# Nanobody mutants against a polymerase beta nucleotidyltransferase domain-containing protein

The target is a polymerase beta nucleotidyltransferase domain-containing protein from Archaea.

Target sequence: MYLNITQISNDKKIQDAFIDIIQSIISKYTPQKIVLFGSYARGEAHEGSDIDLMLIKETSKRFIDRIADVIRLNNTLISLEPLVYSPLEFETMKKEKRDFIMTIEEEGIEIYDARSAKMANSNKNHLININSS

Starting nanobody, numbered sequentially along its chain: DVQLVESGGGLVQPGGSLRLSCAASGFTSSYSTMGWFRQAPGKEREFIGAIFTSGGVTFYAVSVKGRFTISRDNSKNTLYLQMNSLRPEDTAVYYCAAARFTFDWSPEPFDYWGQGTLVTVSS

All structures and binding outcomes here are predicted by a model, and none is measured in an assay.

## 1. R100H

The R100H mutant is predicted to bind more weakly than the baseline, the best design so far, which here is the starting nanobody. In CDR3, R100 forms a salt bridge with target D16 and a hydrogen bond to target Q15, despite the like charge of target K12 nearby. The mutant has no reliable pose. Histidine is shorter and mostly neutral, so it probably cannot replace those polar links.

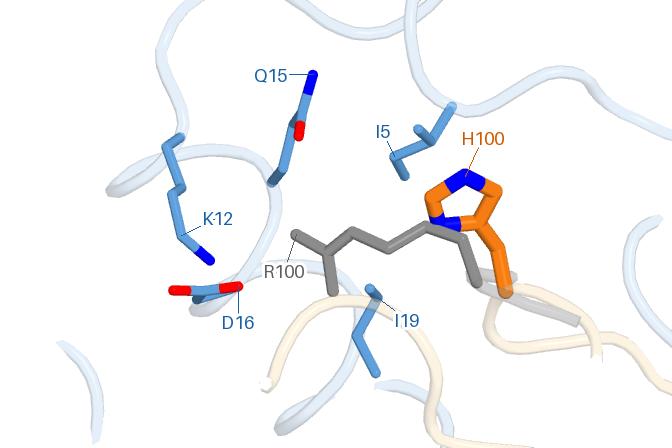
R100H laid onto the earlier pose, with the old side chain gray, the new one orange, and target I5, K12, Q15, D16 and I19 blue. Only one of the repeated predictions is pictured each time, with dashes for its possible hydrogen bonds; the text goes by what most predictions agree on, which may be fewer bonds.

## 2. F101L

With F101L, the binder is expected to underperform the baseline. F101, also in CDR3, rests against a hydrophobic patch made of target L3, I5, F18 and I19. With leucine, the binder's placement is uncertain. Leucine is nonpolar too, so the patch may need the size or flatness of the phenyl ring.

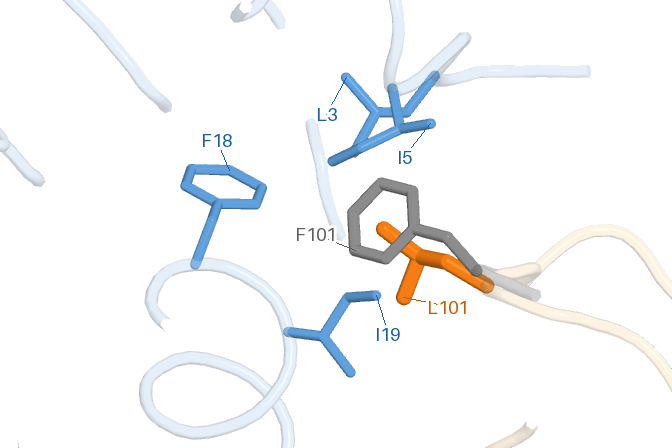
F101L beside target L3, I5, F18 and I19.

## 3. F101M

After the F101M swap, the complex is predicted to form less readily. No dependable pose shows whether methionine reaches the patch that F101 covers. A flexible chain plausibly fills that space less well than a rigid ring.

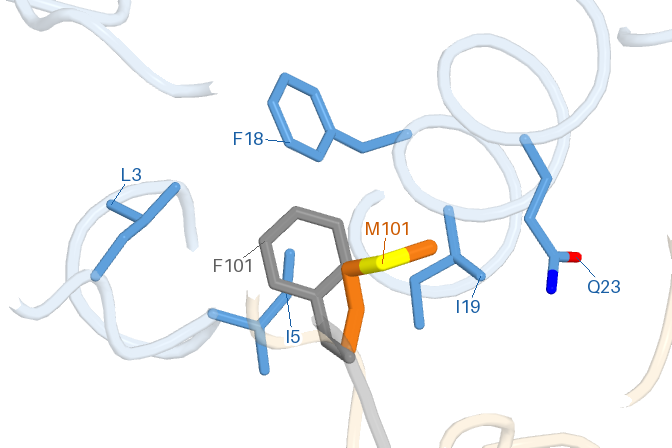
F101M with target L3, I5, F18, I19 and Q23.

## 4. F52H

In the F52H mutant, the modelled interaction with the target is weakened. F52, in CDR2, lies against Q23 and I26 on a target helix. Histidine keeps a ring, but the mutant cannot be placed with confidence. A smaller, more polar ring is likely a poorer partner for the target's isoleucine.

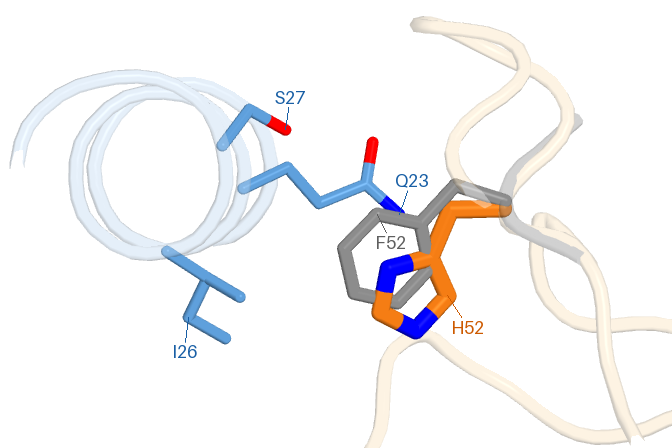
F52H laid onto the earlier pose, near target Q23, I26 and S27.

## 5. F52Y

Compared with the baseline, F52Y is predicted to bind more weakly. Tyrosine only adds a hydroxyl to the ring that meets target Q23 and I26, yet the pose becomes unreliable. The site may have no room or polar partner for that group.

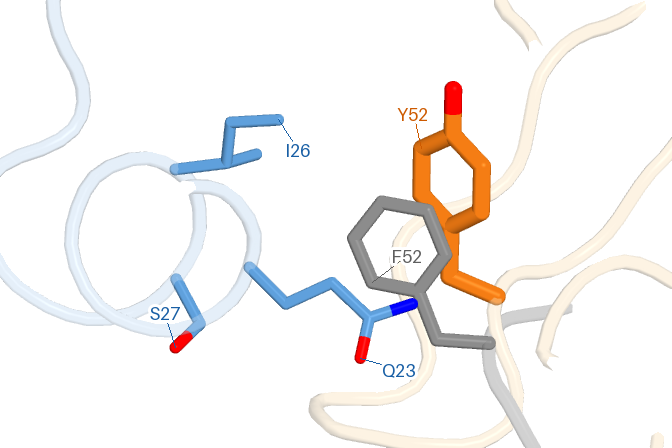
F52Y beside target Q23, I26 and S27.

## 6. F101V

The F101V binder underperforms the baseline in the prediction. The ring's contacts with target L3, I5, F18 and I19 give way to an unresolved interface. Valine is smaller than leucine or methionine, and its result again suggests that hydrophobicity alone is not enough here.

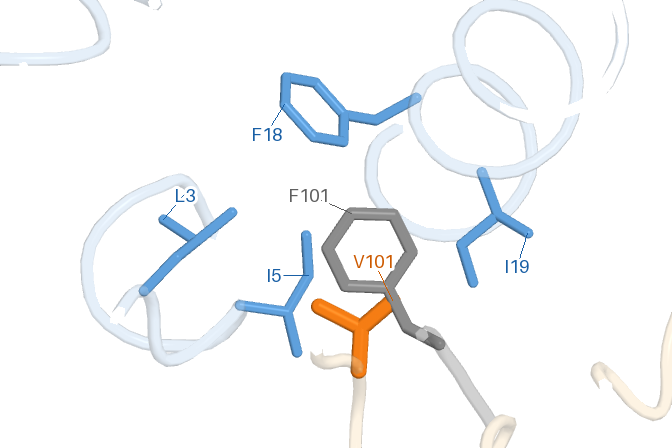
F101V with target L3, I5, F18 and I19.

## 7. E108A

With E108A, the complex is predicted to form about as readily as before. E108, in CDR3, leans on target Y2, which alanine only grazes. The pose shifts: binder F101 gains target I111, while binder F59 loses target I26 and binder F103 loses target Q23. The glutamate appears dispensable, but the swap is not carried forward, and the starting nanobody remains the baseline.

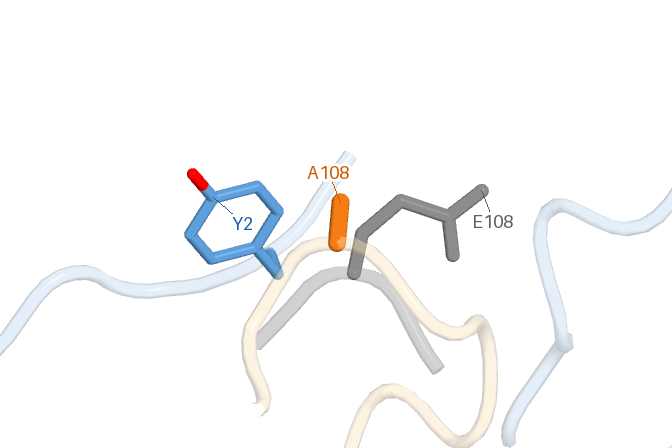
E108A next to target Y2.

## 8. S32I

In the S32I mutant, the predicted interaction is weakened. S32, in CDR1, makes a backbone hydrogen bond to target Q23, whereas the mutant has no trustworthy placement. A backbone bond does not require serine, so this contact alone does not explain the loss. The bulkier, branched side chain may crowd the site or bend the loop.

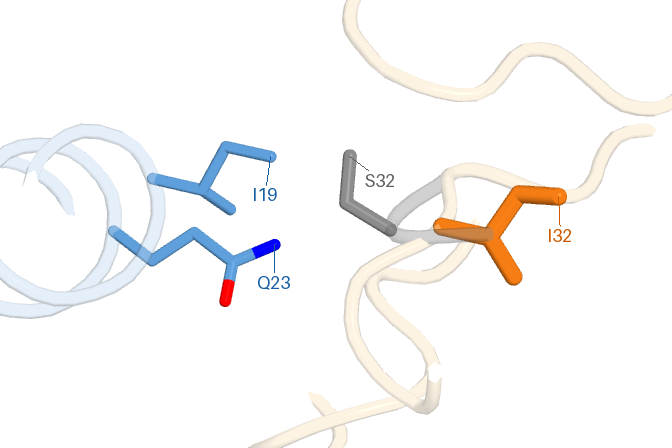
S32I near target I19 and Q23.

## 9. F52P

Against the baseline, F52P is computed to bind more weakly. The swap removes the ring that covers target Q23 and I26, and no clear pose emerges. Proline offers less packing surface and may also distort CDR2.

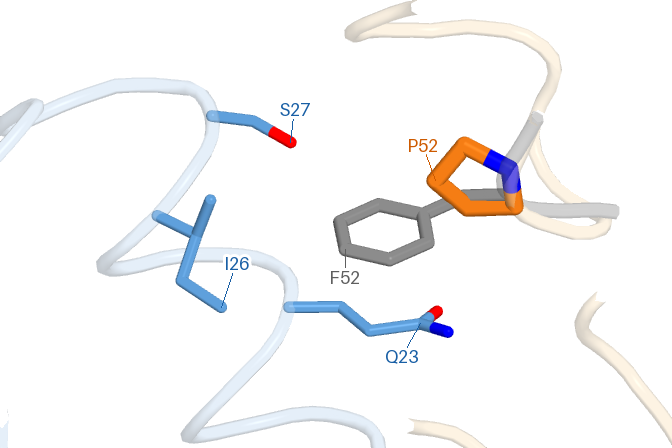
F52P laid onto the earlier pose, with target Q23, I26 and S27.

## 10. F103L

With F103L, the binder is predicted to outperform the baseline. F103, in CDR3, contacts target I22, Q23, I26, I111 and Y112. In a shifted pose, leucine sits against target I26 and Y112. Broader contact is not always better: the smaller nonpolar side chain may let the loop settle more comfortably between the target's helix and strand. F103L joins the baseline.

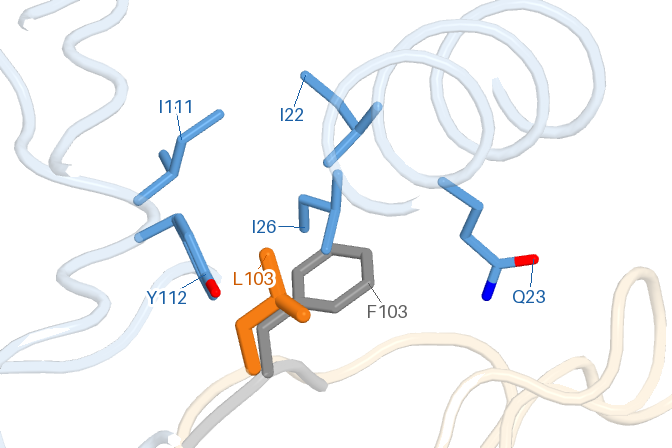
F103L among target I22, Q23, I26, I111 and Y112.

## 11. P109S

After the P109S swap, the complex is expected to form more readily. Proline and serine at this CDR3 position both lie against target Y2, so the contact itself does not explain the gain. The pose shifts, perhaps because removing proline frees the loop's backbone. The baseline now carries F103L and P109S.

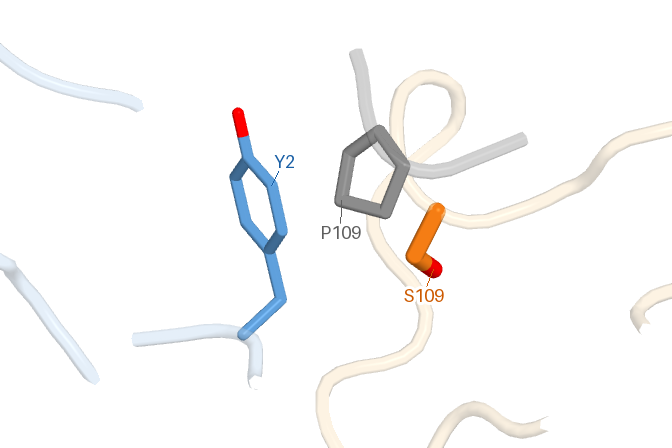
P109S next to target Y2.

## 12. F101Y

In the F101Y mutant, the modelled interaction is greatly weakened. In the current baseline, F101 nestles against target I5, F18, I19 and I22, while the tyrosine version cannot be positioned reliably. Burying a hydroxyl among those nonpolar side chains is probably costly, which would explain why an aromatic ring alone does not suffice.

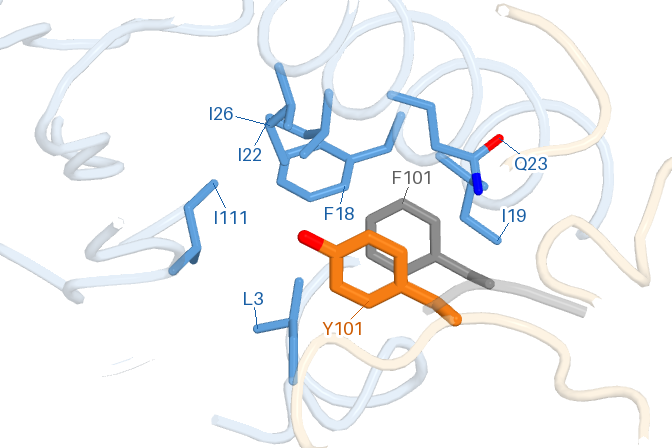
F101Y with target L3, F18, I19, I22, Q23, I26 and I111.

## 13. F52S

Relative to the baseline, F52S is predicted to bind far more weakly. Small, polar serine replaces the ring lying on target Q23 and I26, and the pose is left in doubt. Together with histidine, tyrosine and proline, it suggests that this position needs a full, nonpolar aromatic ring.

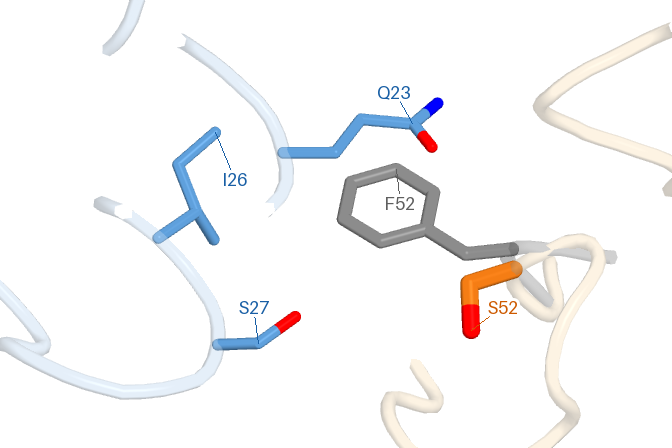
F52S laid onto the earlier pose, beside target Q23, I26 and S27.

## 14. W105M

The W105M binder falls far short of the baseline in the prediction. W105, in CDR3, only brushes target I128 in the baseline, yet methionine leaves the complex without a convincing arrangement. So light a contact does not account for the loss. Tryptophan may instead support the shape of the loop.

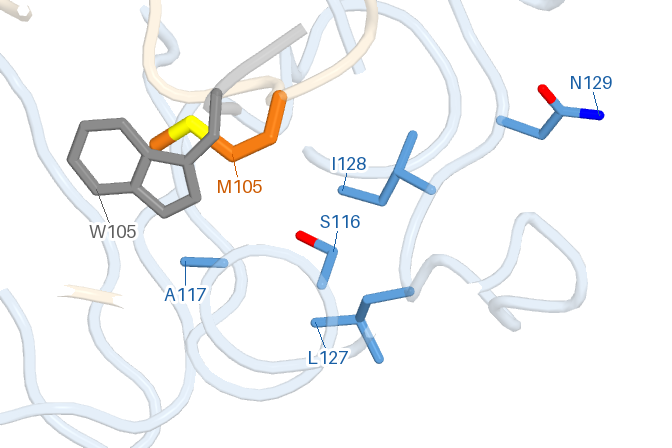
W105M near target S116, A117, L127, I128 and N129.

## 15. F101K

With F101K, the complex is predicted to form far less readily. Lysine keeps target I19 but leaves target I5, F18 and I22, lying instead against target D16 and D20 and forming a salt bridge with the latter.

The pose shifts too. Binder T102 gains a backbone hydrogen bond to target Q23, binder L103 moves from target I26 and Y112 to I19 and I22, and binder R100 loses its hydrogen bond to target Q15. The new polar links apparently do not repay the lost hydrophobic fit.

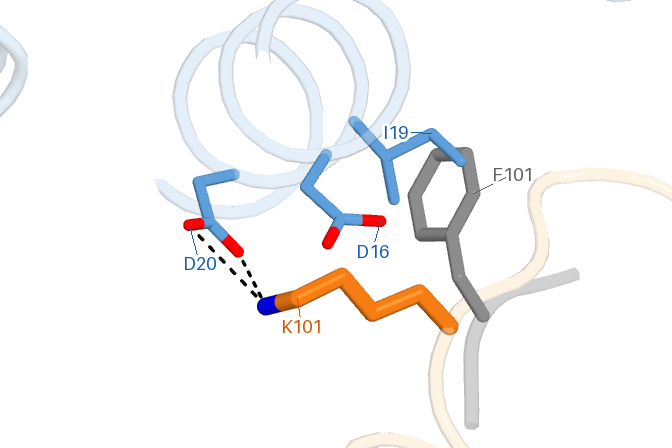
F101K with the old binder laid onto the new pose, near target D16, I19 and D20.

## 16. D104F

In the D104F mutant, the computed interaction is much weaker. D104, in CDR3, contacts target M1 and Y2 and hydrogen-bonds to the backbone of Y2. Phenylalanine keeps only the packing against Y2. As the pose moves, binder W105 gains a hydrogen bond to the backbone of target A117, and binder S109 loses target Y2. The target's N-terminus seems to suit a small hydrogen-bond acceptor better than a bulky ring.

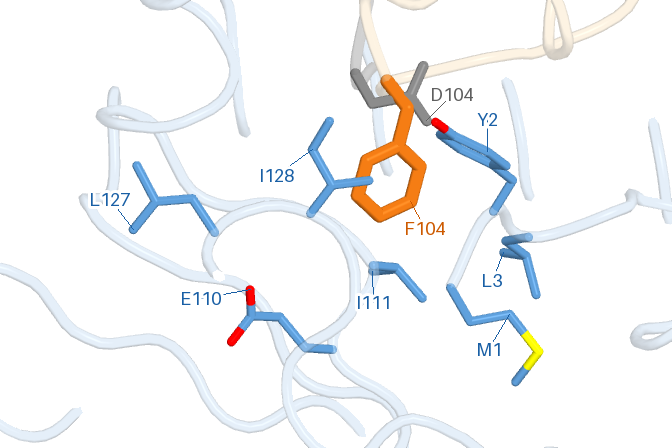
D104F with target M1, Y2, L3, E110, I111, L127 and I128.

## 17. R100F

Versus the baseline, R100F is expected to bind far more weakly. The baseline arginine rests on target I19 as well as bonding to target Q15 and D16. Phenylalanine can form neither bond, and its placement is uncertain. As with histidine, the likely cause is the loss of a long, positively charged donor.

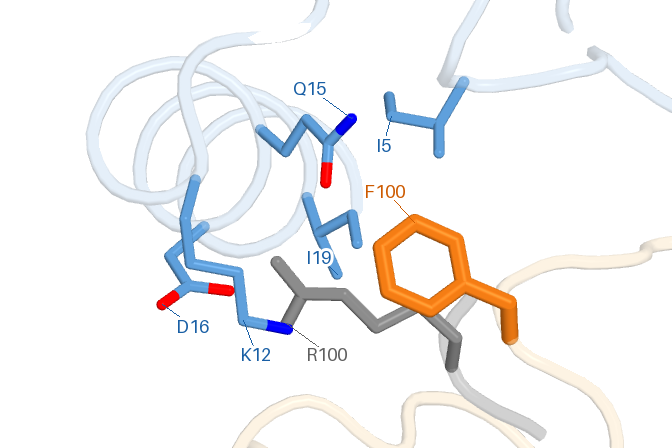
R100F beside target I5, K12, Q15, D16 and I19.

## 18. W105L

With W105L, the binder is predicted to underperform the baseline by a wide margin. Leucine, like methionine, yields no dependable pose, and tryptophan's faint contact with target I128 again offers little explanation. Both results suggest that a smaller nonpolar side chain cannot stand in for the indole. The baseline is unchanged.

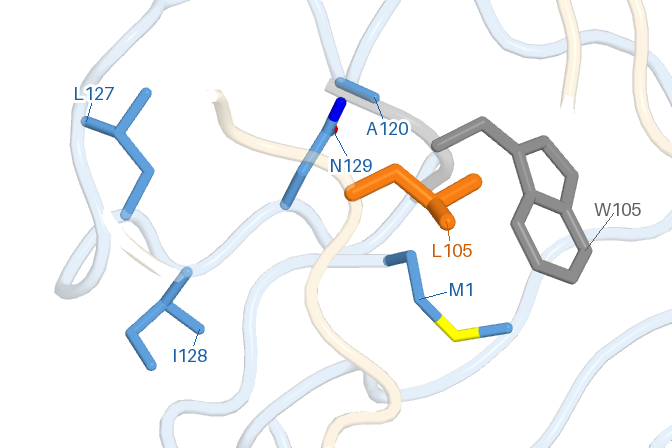
W105L near target M1, A120, L127, I128 and N129.

## What the predictions favor

The best design of the series carries F103L and P109S. It is predicted to bind far better than the starting nanobody, with moderate confidence in the modelled interface.

Final sequence: DVQLVESGGGLVQPGGSLRLSCAASGFTSSYSTMGWFRQAPGKEREFIGAIFTSGGVTFYAVSVKGRFTISRDNSKNTLYLQMNSLRPEDTAVYYCAAARFTLDWSPESFDYWGQGTLVTVSS

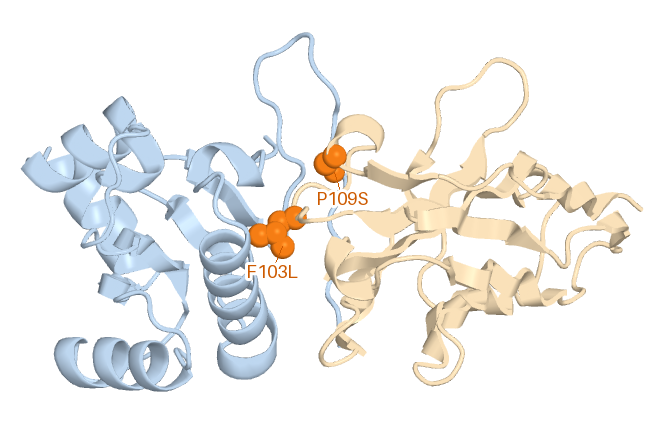
The whole final complex, with the target pale blue, the binder pale orange, and the F103L and P109S side chains as orange spheres.

The predictions favor a binder that covers the nonpolar face of the target helix around F18, I19, I22 and I26. Phenylalanine is preferred at binder positions 101 and 52, and leucine does better than phenylalanine at 103, which in the final model meets target I26, I111 and Y112. Binder V57 and F59 add packing on target S27 and I26, though neither is varied here.

Polar contacts flank this core. The models favor arginine at binder 100 for target Q15 and D16, aspartate at 104 for the backbone of target Y2, and serine at 32 for target Q23. Serine is preferred over proline at binder 109, and tryptophan is worth keeping at 105, both possibly for the loop's shape. Position 108 tolerates alanine.

The predictions argue against shrinking binder F52 or F101 or giving either a polar group, even a single hydroxyl. They also disfavor a neutral ring at 100, hydrophobic bulk at 32 or 104, and smaller nonpolar side chains at 105.